User: The target is the CRISPR-associated endoribonuclease Cas2 from Cytophagales.

Target sequence: MTYLILYDISEDRIRTHISKHLEERGCRRVQKSVFMAKMSIEKYHEIRDYLQQIQDEYENDDTILFIPISQQVLRETYMIGNNIPFLDAVDDKKVLIF

Starting nanobody: QVQLQESGGGLVQAGGSLRLSCAASGRTSDAGLMGWFRQAPGKEREFVAAVTRVLGDTYYADSVKGRFTISRDNAKNTVFLQMNSLKPEDTAVYYCAGARGIRGYNEVSGMRYWGKGTQVTVSS

The two are predicted to dock like this:
């Protein structure tokens, strides 16, 4: 299953640690605080539980979203500009042409 | 549920050093924050030091800052308190404590799990 992972974390140290953790787990940064990953259910639970532990330990009310996205929705995405990481994250295929 | 077991207390001369250990067992993920409190005779239990599991952030009472160092070995579920330059006023029962998170990290009411305590006595 492919996920968008979005976060709005105000504290720099926590935000940096989250982004490093996501990168170490093979998630691709597609924008400043937006990652994409195709994940097994086990990997999804591991990442989700780890980030939940950080939020619990620091009692942080800032949000993290995991949005499941179908391949259909990804292929229908309209891009203004050029975002190579996004294209690579969708990458079982070709860039959609319209 | 988390169980905490302290060790390393004892008698030491002023200016000396001791190292306390606290081993955690059970559901150790529920002890995201672990640390130490102390209670001298006739005084209230007071915060000494704490450390977080994931990021390893440390917190110290002003009275021990620069003399005490807290550390954590997550593989062994153990927290250590290195106490240097000990003074007679450091004499107390030292309690290992744990909480899920950092809210109230310096307050007794913020802790969910407690050890039985270990006596530290600093003689002049």
């Amino acid at each position: 299953m492919t996920y968008l992972i979005l976060y709005d974390i105000s504290e720099d140290r926590i935000r940096t640690h989250i982004s490093k953790h996501l990168e170490e787990r093979g998630c691709r940064r597609v924008q400043k605080s937006v990652f994409m990953a195709k994940m097994s259910i086990e990997k999804y639970h591991e990442i989700r539980d780890y980030l939940q532990q950080i939020q619990d330990e620091y009692e942080n009310d800032d949000t993290i979203l995991f949005i499941p996205i179908s391949q259909q929705v990804l292929r229908e995405t309209y891009m203004i500009g050029n975002n190579i990481p996004f294209l690579d994250a969708v990458d079982d295929k070709k860039v959609l042409i319209f | 549920q988390v169980q905490l077991q302290e060790s390393g207390g004892g008698l030491v001369q002023a200016g000396g050093s001791l190292r306390l250990s606290c081993a955690a067992s059970g559901r150790t993920s529920d002890a995201g924050l672990m640390g130490w409190f102390r209670q001298a005779p006739g005084k209230e239990r007071e915060f000494v030091a704490a450390v977080t599991r994931v990021l390893g952030d440390t917190y110290y009472a002003d009275s021990v800052k620069g003399r005490f160092t807290i550390s954590r070995d997550n593989a062994k579920n153990t927290v250590f308190l290195q106490m240097n330059s000990l003074k007679p006023e450091d004499t107390a029962v030292y309690y290992c404590a744990g909480a899920r998170g950092i809210r109230g990290y310096n307050e007794v009411s913020g802790m969910r799990y407690w050890g039985k305590g270990t006596q530290v006595t600093v003689s002049s």

Reply: All structures and binding effects here are computed estimates, untested by experiment.

User: With I102→W, numbering sequentially along the chain, is binding tightened or loosened?

Reply: Loosened, the predictions suggest. I102, in the binder's CDR3, rests against target Y58 while its backbone hydrogen-bonds to target E57 and E59. Tryptophan may be too bulky here, though the candidate cannot be placed reliably enough to tell.

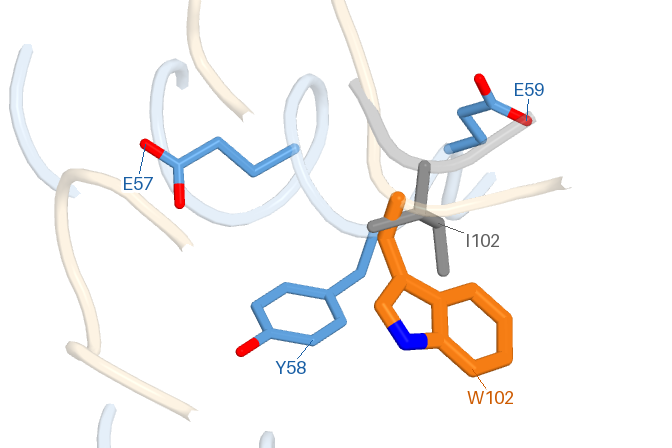
I102→W near target E57, Y58 and E59, with the old side chain gray, the new one orange and target residues blue. Here and below, any dashes link polar atoms that lie close in one sampled model; the discussion ignores those that don't recur across predictions.

User: Is I102→T something I'd regret ordering?

Reply: Probably; predicted binding gets worse. Threonine branches like isoleucine but offers target Y58 less hydrophobic surface. That might matter in this background, but the new pose is uncertain.

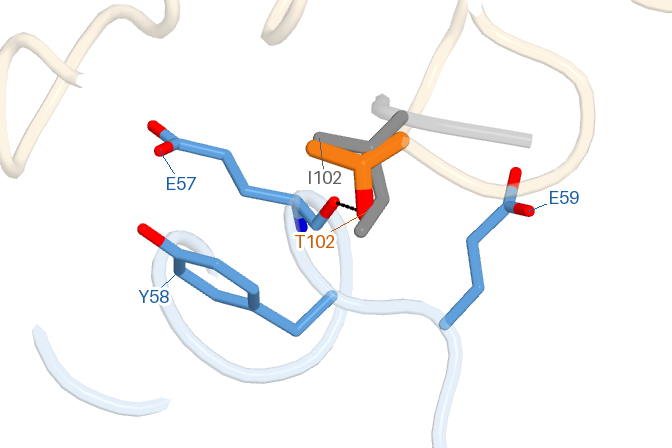
I102→T beside target E57, Y58 and E59.

User: In what direction, if any, would G32→R/R53→E move binding?

Reply: It is expected to stay about where it is. Binder G32, in CDR1, only grazes target E57, and R53, in CDR2, grazes target Q53 and E57. Without a dependable pose, harmless mutations cannot be told from offsetting ones. The starting design remains the running best.

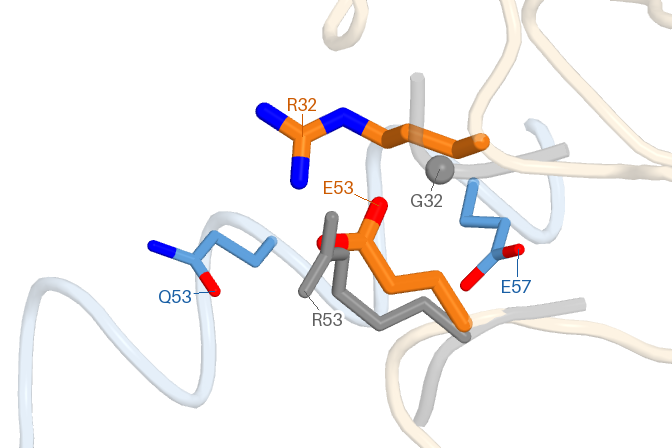
G32→R/R53→E with target Q53 and E57.

User: Would D57→N/R103→W outcompete the running best?

Reply: No, it is predicted to lose. Binder D57, in CDR2, forms a salt bridge with target R13 and hydrogen-bonds to target Y58; binder R103, in CDR3, pairs with target E59. Removing both charges plausibly hurts, although the new contacts are unresolved.

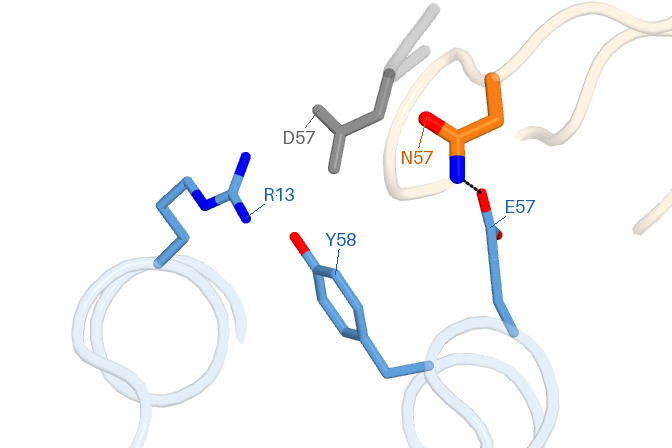
D57→N near target R13, E57 and Y58.

User: Will the target be bound less tightly after R53→K/D57→P?

Reply: Yes, less tightly in the model, with no clear pose. Lysine keeps the charge at binder position 53. Proline removes the acid facing target R13 and constrains the loop, making it the likelier culprit, though it isn't tested alone.

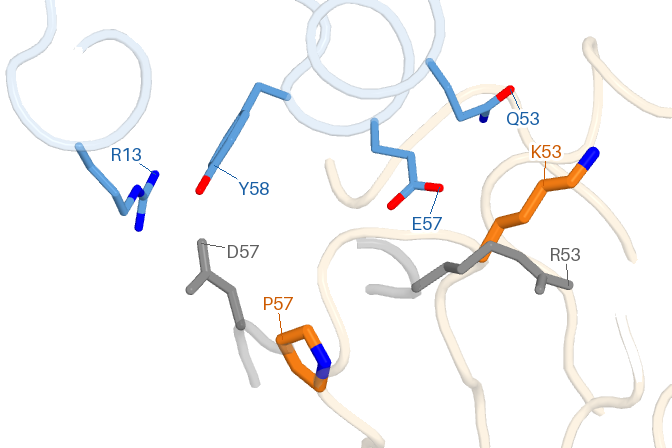
R53→K/D57→P with target R13, Q53, E57 and Y58.

User: Would D57→W/G101→R bind any differently from the running best?

Reply: Yes, more weakly by prediction. The binder again gives up D57's polar contacts, while G101, which skims target D56, E57 and E59, gains a long side chain. Arginine could suit those acids, but it may also distort CDR3, and no reliable pose settles the matter.

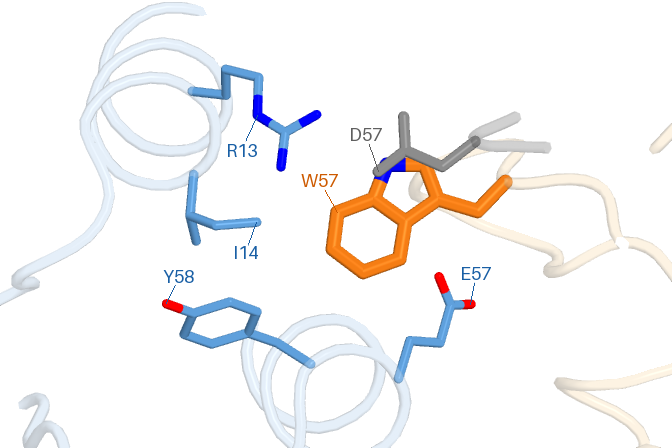
D57→W near target R13, I14, E57 and Y58.

User: Does Y59→W tighten or loosen binding?

Reply: Seemingly neither, as modelled. Binder Y59, in CDR2, only brushes target Y58, and the larger ring finds no lasting contact. The mutation is not kept.

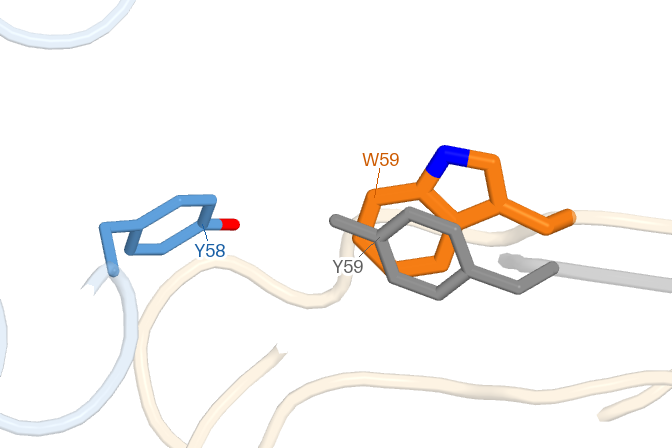
Y59→W beside target Y58.

User: Would I regret ordering L55→N/I102→A?

Reply: Probably; computed binding falls. Binder L55, in CDR2, lies against target H17 and Y58, and binder I102 also touches that tyrosine. Both replacements reduce hydrophobic cover, a plausible cost, though the candidate's placement is unclear.

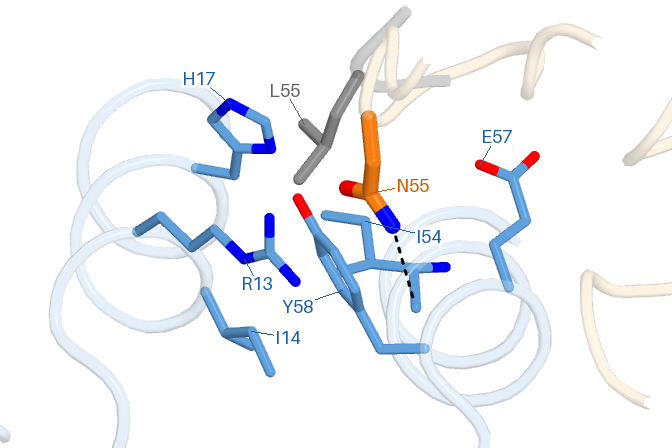
L55→N among target R13, I14, H17, I54, E57 and Y58.

User: Which way, if any, would V54→F move binding?

Reply: Upward, in the prediction. Binder V54, in CDR2, sits against target Y50, Q53, I54 and E57, with a backbone hydrogen bond to E57. Phenylalanine keeps all that and reaches target H17, so it seems to fill this helical surface better. Binder L55 and R100 gain packing against target R13 and D56 respectively, while binder D57 loses its packing against target Y58. This becomes the running best.

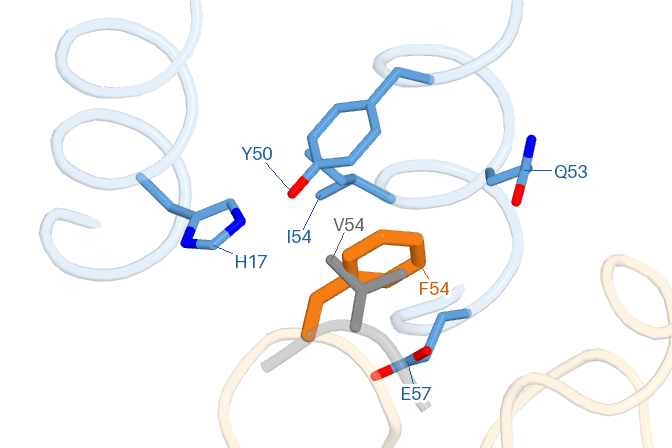
V54→F with target H17, Y50, Q53, I54 and E57.

User: Would R53→W/F54→V outcompete the running best?

Reply: No, it is predicted to lose badly. Binder R53 now hydrogen-bonds to target Q53 and, through its backbone, to E57. The candidate replaces that side chain and undoes the helpful phenylalanine. Its pose is unresolved, and the tryptophan's share of the loss is unknown.

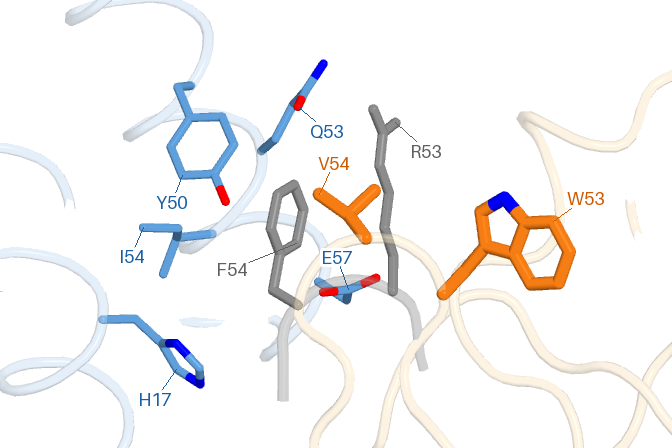
R53→W/F54→V near target H17, Y50, Q53, I54 and E57.

User: Will the target be held less tightly after T52→P/L55→N?

Reply: Yes, far less tightly, the model says. Binder T52, in CDR2, hydrogen-bonds to target Y58, and binder L55 nestles against target R13, H17 and Y58. Proline lacks the hydroxyl and asparagine the hydrophobic bulk, so either could undermine the loop's grip. No trustworthy pose emerges.

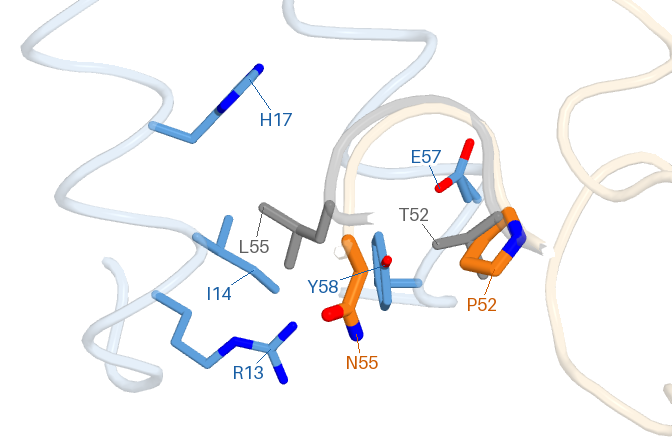
T52→P/L55→N overlaid on the earlier design's pose, with target R13, I14, H17, E57 and Y58.

User: Would G32→R/Y59→W bind any differently from the running best?

Reply: Yes, it is expected to bind more strongly. Both binder positions go from little or no contact to packing: R32 against target D56 and E57, where positive charge should be welcome, and W59 against target R13 and Y58. Binder T52 shifts its hydrogen bond from target Y58 to E57, and binder L55 takes over from F54 against target I54.

Both mutations appeared in earlier candidates with no net effect, so the gain may depend on their pairing or on binder F54. Both are carried forward.

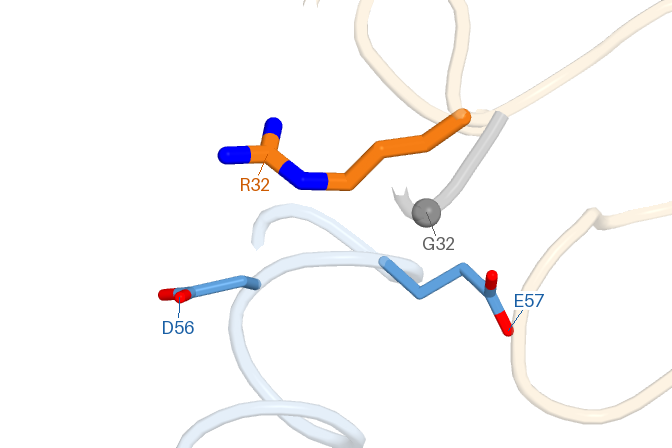
G32→R beside target D56 and E57.

User: With F54→I/D57→Y, is binding tightened or loosened?

Reply: Greatly loosened, by the look of the prediction. In the running best, binder F54 lies against target Y50 and Q53, and binder D57 hydrogen-bonds to target H17 and Y58. Losing the ring at one site and crowding the other could each hurt, but the new arrangement is uncertain.

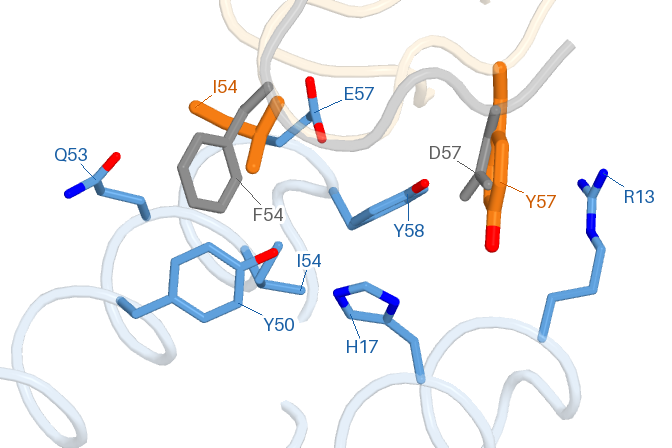
F54→I/D57→Y with target R13, H17, Y50, Q53, I54, E57 and Y58.

User: Is F54→K/I102→F an order I'd regret?

Reply: Probably; modelled binding is worse. Binder K54 still touches target Y50 and now hydrogen-bonds to Q53, while binder F102 keeps isoleucine's contacts. Binder R103 even gains a salt bridge with target D61. The contacts don't explain the loss, though a flexible lysine may cover target Y50 less well than a ring.

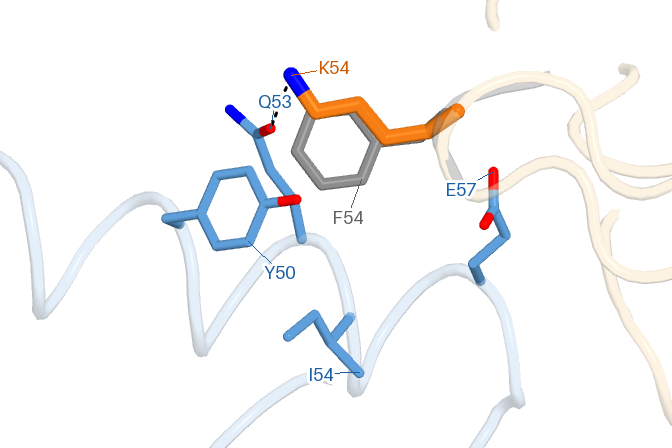
F54→K near target Y50, Q53, I54 and E57.

User: In what direction, if any, would R53→W/I102→T move binding?

Reply: Sharply upward, as computed, making this the running best. The contacts don't show why. Binder W53 keeps the backbone hydrogen bond to target E57, and binder T102 keeps the backbone bonds to target E57 and E59 and the packing against Y58. Each mutation appeared earlier in a losing candidate, threonine on its own, so their value seems to depend on the surrounding residues.

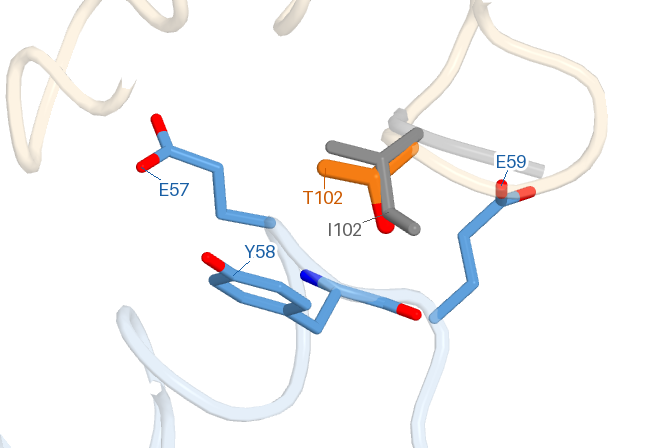
I102→T with target E57, Y58 and E59.

User: Would T52→D/D57→Y outcompete the running best?

Reply: No, it is predicted to fall far behind. Binder T52 hydrogen-bonds to target E57, so aspartate would put like charges together. Tyrosine at binder position 57 may disrupt the bonds to target H17 and Y58. Both are inferences, since the pose is unreliable.

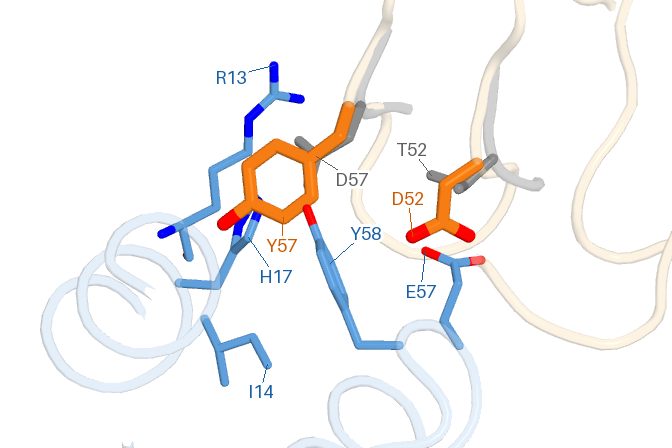
T52→D/D57→Y overlaid on the earlier design's pose, with target R13, I14, H17, E57 and Y58.

User: Will the target be bound less tightly after R32→Y/T102→I?

Reply: Yes, much less tightly in the prediction. Binder Y32 still lies against target D56 and E57, and binder I102 matches threonine's contacts, so the contacts leave the drop unexplained. Lost positive charge beside those acids could contribute, as could undoing the threonine. Neither mutation is kept.

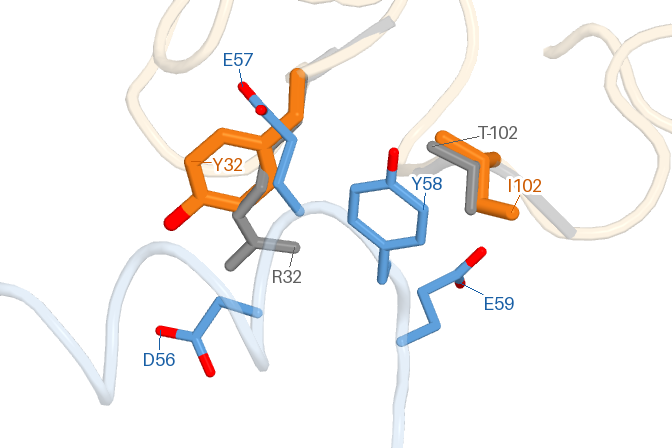
R32→Y/T102→I with target D56, E57, Y58 and E59.

User: Which design is best overall?

Reply: The one carrying G32→R/R53→W/V54→F/Y59→W/I102→T. It is predicted to bind far better than the start, with a confidently modelled interface.

Its sequence: QVQLQESGGGLVQAGGSLRLSCAASGRTSDARLMGWFRQAPGKEREFVAAVTWFLGDTWYADSVKGRFTISRDNAKNTVFLQMNSLKPEDTAVYYCAGARGTRGYNEVSGMRYWGKGTQVTVSS

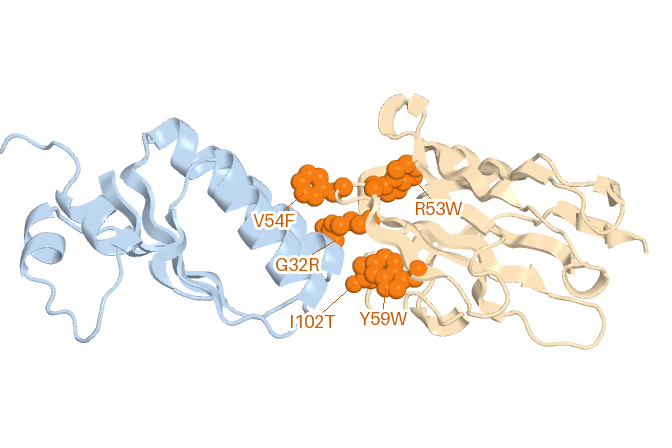
The final complex, with the target pale blue, the binder pale orange and side chains that differ from the start as orange spheres.

User: What does this target want from a binder?

Reply: The predictions favor a grip centered on target E57, Y58 and E59, where a helix ends in a loop. Much of it comes from the binder's backbone: positions 53 to 55 hydrogen-bond to target E57, position 102 to E57 and E59, and position 103 to E59.

Among binder side chains, they favor phenylalanine at 54 against target Y50 and Q53, the only gain isolated by a single mutation. They also favor keeping small, polar T52 beside target E57, hydrophobic L55 against target H17, I54 and Y58, aspartate at 57 for target H17 and Y58, and R103 by target E59. The evidence for those comes from paired mutations.

Binder R32, facing target D56 and E57, and W59, against target R13 and Y58, are favored as a pair. So are binder W53 and T102, in that improved background.

The predictions discourage tryptophan at binder position 102, at least in the starting design, and combinations that replace D57, give up F54, make L55 polar, or put proline or an acid at 52.